The target is a putative two-component response regulator receiver, a CheY-like protein from Bradyrhizobium. The site is a largely helical surface on which nonpolar side chains lie among acidic ones, bordered by loops that carry both charged and nonpolar residues.

Target sequence: MAGPMRANDRARILIVEDDPLIGFDLAVELEHAGFAVVGVAPSVAKALTLFEQHGCDLAILDVNLGRETSAPIASMLAAAHVPFIGVTGYLVDQCPPEFSAVPLLSKPFQTTRLVAELRRQLSTQS

The binder is an 88-residue minibinder that meets this site with its second and third helices.

Starting sequence: SQEYYARRLDELEALVREIQRILDEKVKANGLTDEKREMQRKAALLEFRTKELKKDAAAGRVDRRLIIMVKFMTPFAADLYEDALAVN

Predicted structure:
């Protein structure tokens, strides 16, 4: 049974990334790929605020945000049953355990690989 | 409008210059640290992007990329300004 057409059918993505070269370019690329970026959060505190205010269907988390990791956001998203993808400059075995069961992409990453992984994650939701 | 985004970009440029002024003052007073170096790097990248986008706006190229960049650069610059004020 097809429901009524919604005004916004684009998947809503929260980006957690403190580097302006990565975060802003990624937001542009995701918008071009048909996603709706709800925000680019440079810190755990800002990410929590944006998630509380807007929610999201999926998040992209840079593991390292400078003076802190994004592990608290990963924990909160897992508890809320919101899927997320990790992005890291670290070696995989140095990532916090909150990222052990999710896709991890190494920097620098190709946008096409990230978009493919986002679509894979969203297609497994029900 | 084109005029709206041109004004927003002028405001961003002014904010980035103020961030750089604050960081220069803090470095002269208290020395350069890894934290201040990273803030200076972020400010320089914002400066580069702002100047790039100002050229686009002046040429009448106010496209979706520019609009999205301004949308997300604005709160980032505000956060960096607060960080620059707080650092020793």
């Amino acid at each position: 049974m097809a429901g009524p057409m919604r005004a916004n059918d684009r998947a809503r993505i929260l980006i957690v990334e403190d580097d302006p070269l990565i975060g802003f370019d990624l937001a542009v690329e995701l918008e071009h790929a048909g996603f709706a970026v709800v925000g680019v959060a440079p810190s755990v505190a800002k990410a929590l605020t944006l998630f509380e205010q807007h929610g999201c269907d999926l998040a992209i988390l840079d593991v390292n945000l400078g003076r802190e990791t994004s592990a608290p956001i990963a924990s909160m998203l897992a508890a809320a049953h919101v899927p997320f993808i990790g992005v890291t400059g670290y070696l995989v075995d140095q990532c916090p355990p909150e990222f052990s069961a999710v896709p991890l992409l190494s920097k620098p990453f190709q946008t096409t690989r990230l978009v493919a992984e986002l679509r894979r994650q969203l297609s497994t939701q029900s | 409008s084109q005029e709206y985004y041109a004004r927003r970009l002028d405001e961003l440029e002014a904010l980035v210059r103020e961030i750089q002024r604050i960081l220069d003052e803090k470095v002269k007073a208290n020395g350069l640290t890894d934290e201040k170096r990273e803030m200076q790097r972020k400010a320089a990248l914002l400066e580069f992007r702002t100047k790039e986008l100002k050229k686009d706006a002046a040429a009448g190229r106010v496209d979706r990329r520019l609009i999205i960049m301004v949308k997300f650069m604005t709160p980032f610059a505000a956060d960096l300004y607060e960080d620059a004020l707080a650092v020793n």

All structures here are computed, and every statement about binding rests on a prediction of interface quality, with nothing measured. Each trial makes one mutation in the reference, the best design up to that point, which is initially the starting sequence.

## Trial 1: Met73

Met73→Tyr scores far below the reference. The methionine, on helix 3, rests against the target's Phe24, whereas the tyrosine variant cannot be placed on the target with confidence. A rigid, bulky ring probably does not fit where the flexible methionine does.

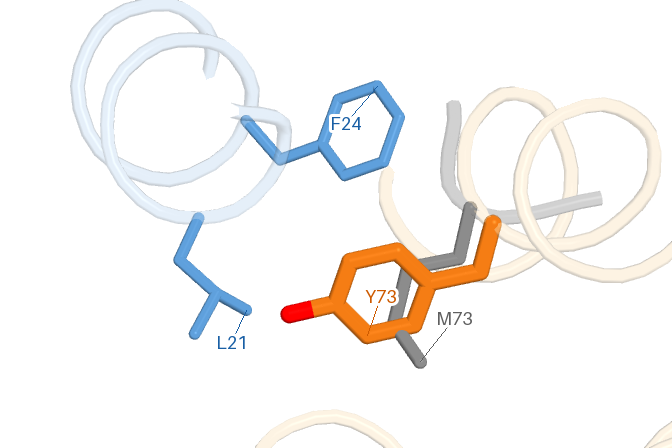
Met73→Tyr, with the old side chain in gray, the new one in orange, and the target's Leu21 and Phe24 in blue. Only one of the repeated predictions is pictured each time, with dashes for its possible hydrogen bonds; the text counts only contacts that most of the models share.

## Trial 2: Leu46

Leu46→Glu is predicted to diminish binding sharply. Leucine reaches the target's Phe24 from helix 2, and with glutamate no reliable binding arrangement emerges. The likely cost is that of burying a charge against a nonpolar ring.

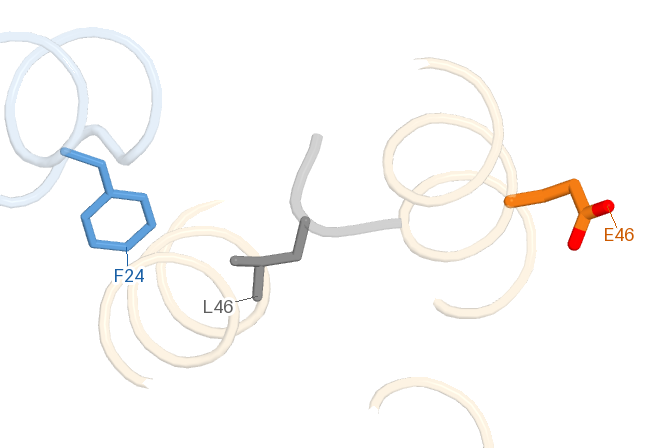
Leu46→Glu, overlaid on the earlier design's pose, beside the target's Phe24.

## Trial 3: Ile68

Ile68→Leu scores above the reference and is carried forward. Both isomers lie against the target's Val28 and Glu31 from helix 3, but farther along that helix Asp79 now meets the target's Lys46. Leucine branches farther from the backbone and suits helices better, which may let this one settle more closely onto the site.

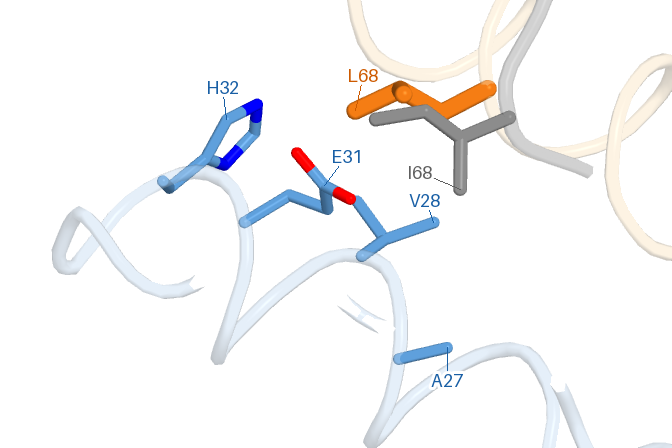
Ile68→Leu among target residues Ala27, Val28, Glu31 and His32.

## Trial 4: Asp79

With Asp79→Pro, the design scores far below the reference. The aspartate touches the target's Lys46, while the proline variant has no dependable placement. Proline lacks the backbone hydrogen that a helix needs, so it probably distorts helix 3.

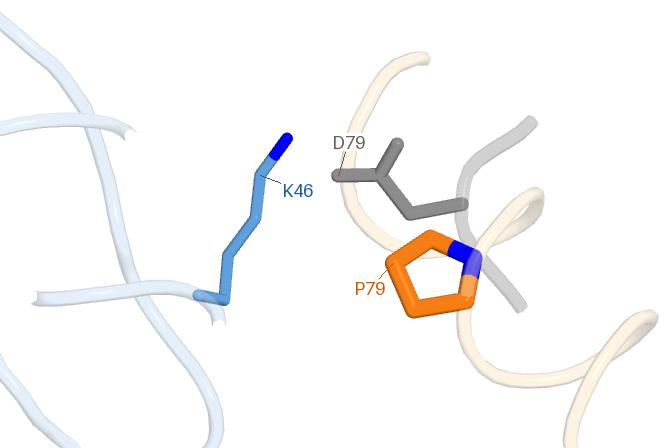
Asp79→Pro near the target's Lys46.

## Trial 5: Phe72

Phe72→Tyr is predicted to diminish binding greatly. Either ring on helix 3 contacts the target's Phe24, Ala27, Glu31 and Val37, and tyrosine even adds a hydrogen bond to Glu31. The contacts therefore do not explain the loss, although a hydroxyl may be costly to accommodate in this mostly nonpolar patch.

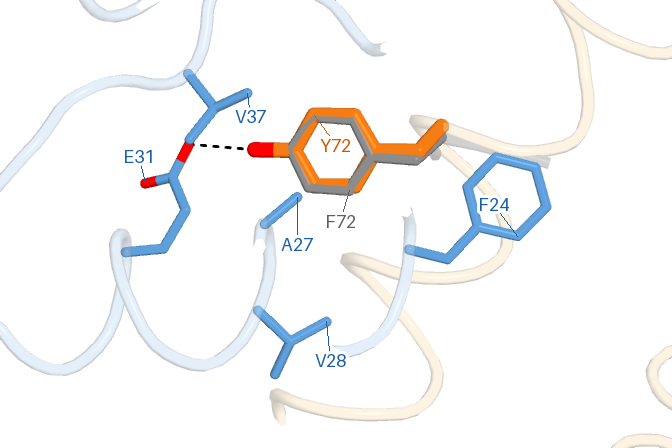
Phe72→Tyr with target residues Phe24, Ala27, Val28, Glu31 and Val37.

## Trial 6: Arg65

The Arg65→Ile variant scores far below the reference. On helix 3, isoleucine keeps arginine's contact with the target's Val28 and adds His32, while the binder's Phe72 gains the target's Gly39 and Val40. However, binder residues Leu68 and Met69 lose touch with the target's Val28 and Asp25, respectively. The branched side chain may shift the helix, and it also removes a positive charge facing an acidic surface.

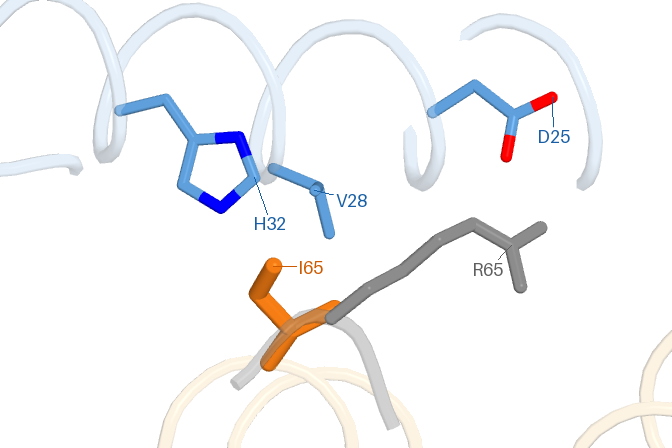
Arg65→Ile beside the target's Asp25, Val28 and His32.

## Trial 7: Leu46

Leu46→Arg is predicted to diminish binding severely. In place of leucine's contact with the target's Phe24, the prediction offers only an uncertain complex. Since both glutamate and arginine fare badly, the position appears to need a nonpolar side chain.

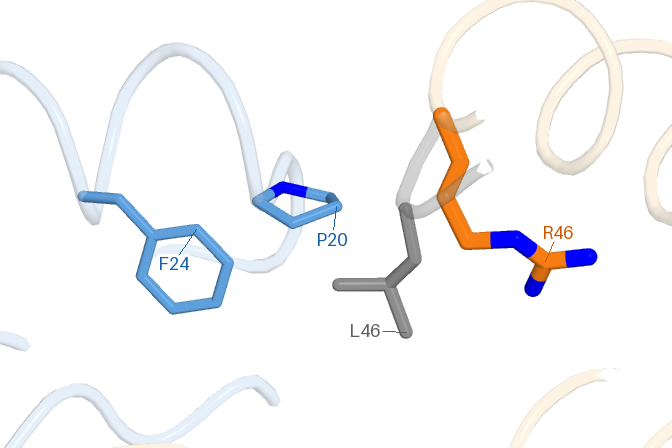
Leu46→Arg, superimposed on the earlier design's pose, with the target's Phe24.

## Trial 8: Arg49

Arg49→Tyr scores below the reference. From helix 2, arginine lies along the target's Leu21 and forms a salt bridge with its Asp25; tyrosine trades these for contact with its Phe24. The binder's Leu45 also loses the target's Leu21, and Met69 loses Asp25. Added aromatic packing seems a poor exchange for the charge pair.

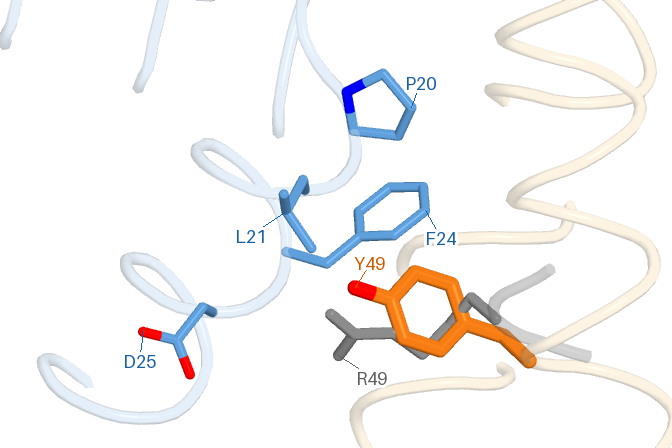
Arg49→Tyr with target residues Pro20, Leu21, Phe24 and Asp25.

## Trial 9: Asp34

Asp34→Asn is predicted to diminish binding. Both side chains, on helix 2, only graze the target's Arg67, so direct contacts say little. The neutral amide may forfeit a longer-range attraction to that arginine.

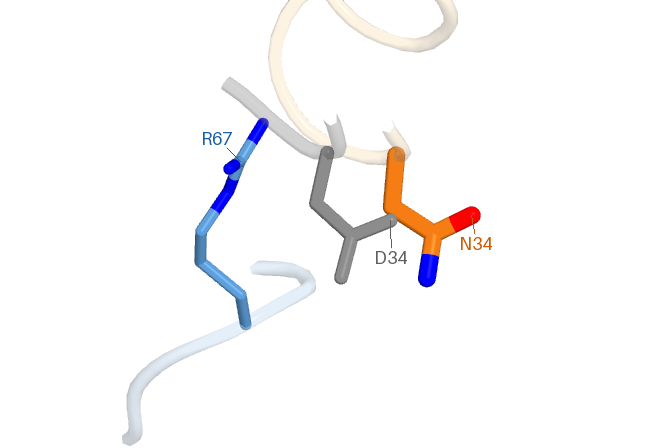
Asp34→Asn near the target's Arg67.

## Trial 10: Phe72

With Phe72→Leu, the design scores far below the reference. Phenylalanine spans the target's Phe24, Ala27, Glu31 and Val37, but leucine leaves the binder without a convincing position on the site. Taken with the tyrosine result, this suggests a need for a broad, flat ring with no polar tip.

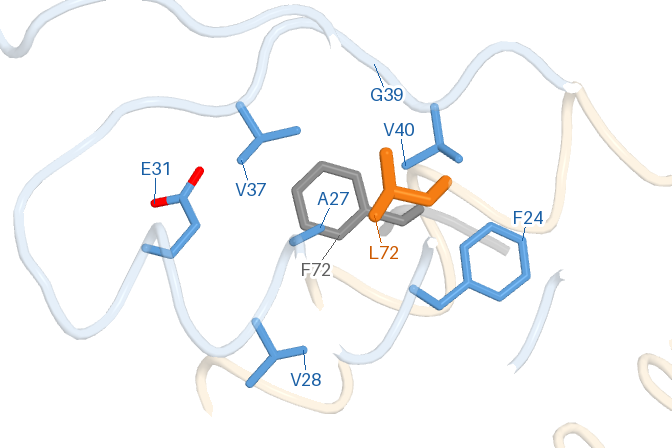
Phe72→Leu among the target's Phe24, Ala27, Val28, Glu31, Val37, Gly39 and Val40.

## Trial 11: Arg64

Arg64→Tyr is predicted to diminish binding markedly. This helix 3 arginine forms a salt bridge with the target's Glu31 and leans on its His32, although it sits near the target's similarly charged Arg10. Tyrosine retains only His32. Polar contact with Glu31 apparently outweighs any repulsion from Arg10.

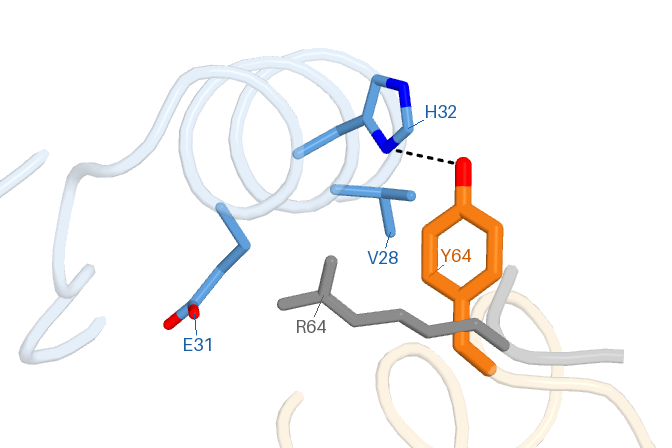
Arg64→Tyr beside target residues Val28, Glu31 and His32.

## Trial 12: Glu38

Glu38→Asp is predicted to boost binding, and the variant becomes the reference. Before and after, this acid on helix 2 lies close to the target's Asp18, so the contacts do not account for the gain. A shorter side chain might ease the repulsion between the negative charges.

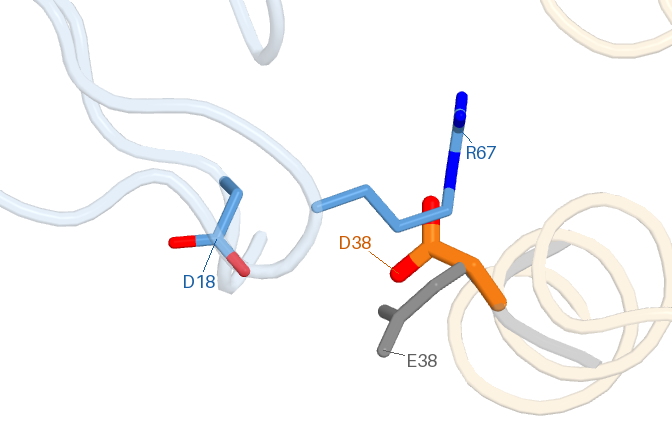
Glu38→Asp with the target's Asp18 and Arg67.

## Trial 13: Leu45

Leu45→Ala scores above the reference and is retained. Despite its size, alanine touches the same target residues as leucine, Pro20 and Leu21. A methyl group may be enough here, allowing helix 2 to approach with less crowding.

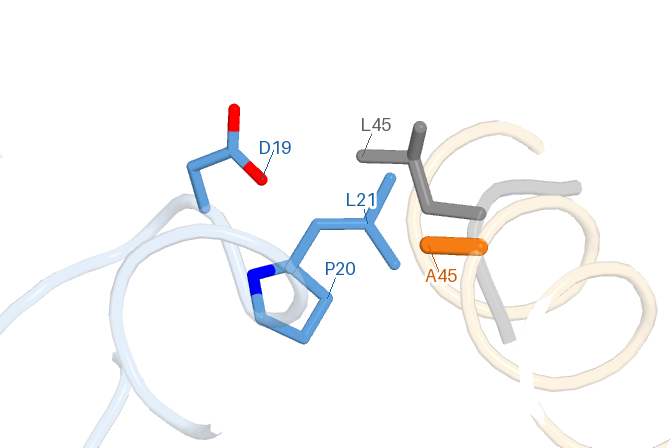
Leu45→Ala near target residues Asp19, Pro20 and Leu21.

## Trial 14: Arg41

Arg41→Tyr scores about level with the reference and is not adopted. On helix 2, arginine's salt bridge to the target's Asp18 gives way to packing and a hydrogen bond with the adjacent Asp19, while the binder's Ala45 loses the target's Pro20. The gains and losses seem to cancel.

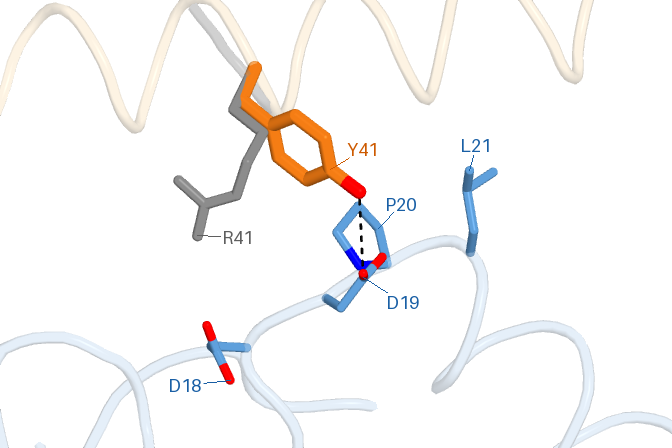
Arg41→Tyr with the target's Asp18, Asp19, Pro20 and Leu21.

## Trial 15: Met69

The Met69→Tyr variant scores below the reference. Methionine extends from helix 3 across the target's Phe24, Asp25 and Val28, of which tyrosine keeps only Phe24. The binder's Ala45 and Leu46 also lose the target's Pro20 and Phe24, respectively, while contacts with the target's Asp18, Asp19 and Arg67 are gained or rearranged. The stiff ring probably disturbs the central packing more than these peripheral contacts can repay.

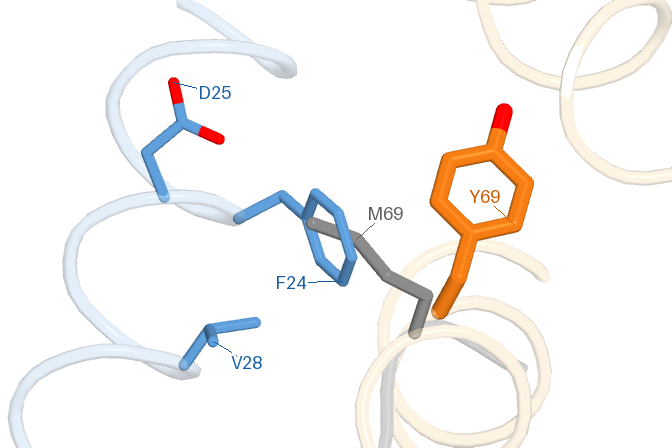
Met69→Tyr beside target residues Phe24, Asp25 and Val28.

## Trial 16: Arg41

Arg41→His leaves predicted binding essentially unchanged, and arginine stays. Histidine gives up the salt bridge to the target's Asp18 and finds no lasting partner. Meanwhile the binder's Lys42 gains the target's Pro42, and the binder's Asp38 is no longer close to Asp18. As with tyrosine, the bridge appears dispensable or readily offset.

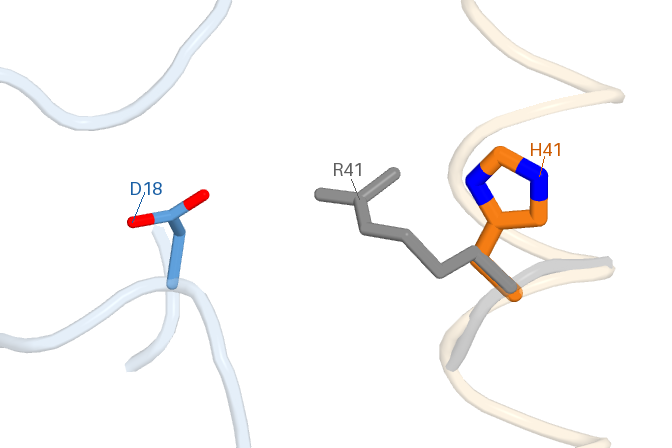
Arg41→His near the target's Asp18.

## Trial 17: Lys42

Lys42→Tyr is predicted to boost binding and joins the reference. From helix 2, lysine touches only the target's Pro20, whereas tyrosine also reaches its Pro42. Aromatic rings pack well against prolines, which plausibly contributes to the gain. Elsewhere, the binder's Asp34 meets the target's Arg67, and Asp38 exchanges its proximity to the target's Asp18 for a salt bridge with that arginine. The binder's Arg41 adds a hydrogen bond to the Asp18 backbone, although Arg64 loses its salt bridge to the target's Glu31.

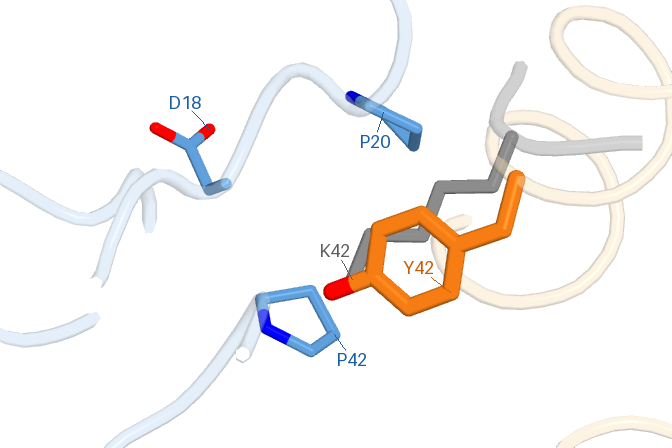
Lys42→Tyr with target residues Asp18, Pro20 and Pro42.

## Trial 18: Asp79

Asp79→Glu scores on a par with the reference, which keeps aspartate. Either acid lies against the target's Lys46 and forms a salt bridge with it. The flexible lysine can presumably accommodate both lengths.

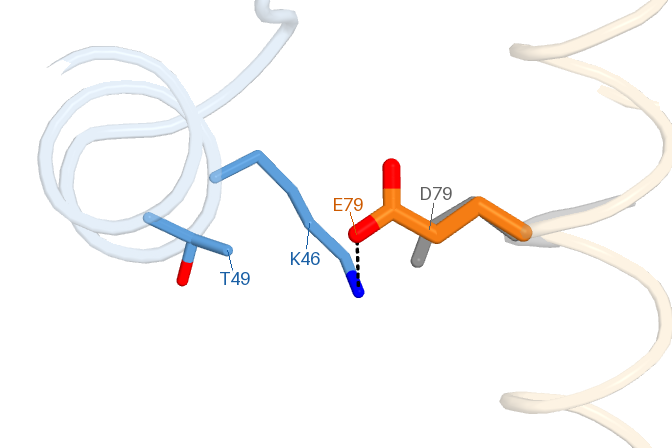
Asp79→Glu beside the target's Lys46 and Thr49.

## Trial 19: Phe48

Phe48→Lys makes little difference to predicted binding and is not carried forward. Phenylalanine on helix 2 rests on the target's Leu21, which lysine scarcely reaches. This nonpolar contact therefore seems to contribute little.

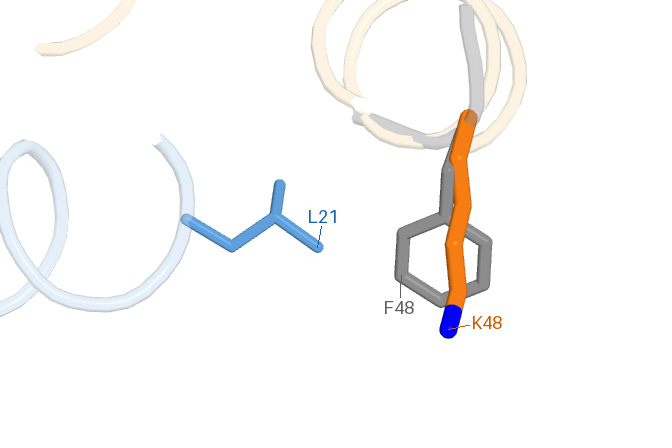
Phe48→Lys near the target's Leu21.

## What the predictions favor

The best design carries Glu38→Asp + Lys42→Tyr + Leu45→Ala + Ile68→Leu. It scores far above the starting design, and its interface is predicted with confidence.

Final sequence: SQEYYARRLDELEALVREIQRILDEKVKANGLTDEKRDMQRYAAALEFRTKELKKDAAAGRVDRRLILMVKFMTPFAADLYEDALAVN

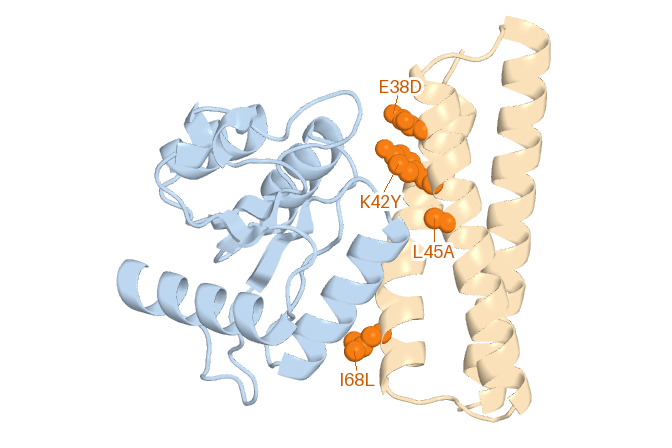
The final complex, with the target in pale blue, the binder in pale orange, and the side chains that differ from the start as orange spheres.

The predictions favor a binder that surrounds the target's Phe24 with closely fitted nonpolar side chains: leucine at 46, methionines at 69 and 73, and phenylalanine at 72. The binder's Phe76 joins this cluster but is untested. To one side, leucine is preferred to isoleucine at 68, against the target's Val28 and Glu31. To the other, a small residue at 45 and an aromatic one at 42 suit the surface around the target's Pro20.

Around this core, the predictions favor arginines at binder positions 49, 64 and 65, facing the target's acidic Asp25 and Glu31. Aspartates at 34 and 38 complement the target's Arg67, and either acid at 79 pairs with its Lys46. Binder positions 41 and 48 tolerate the replacements tried. The changes to avoid, as modelled, are a charge at 46, tyrosine at 69 or 73, a hydroxyl or a smaller side chain at 72, proline at 79, and the neutral replacements tried at 34, 49, 64 and 65.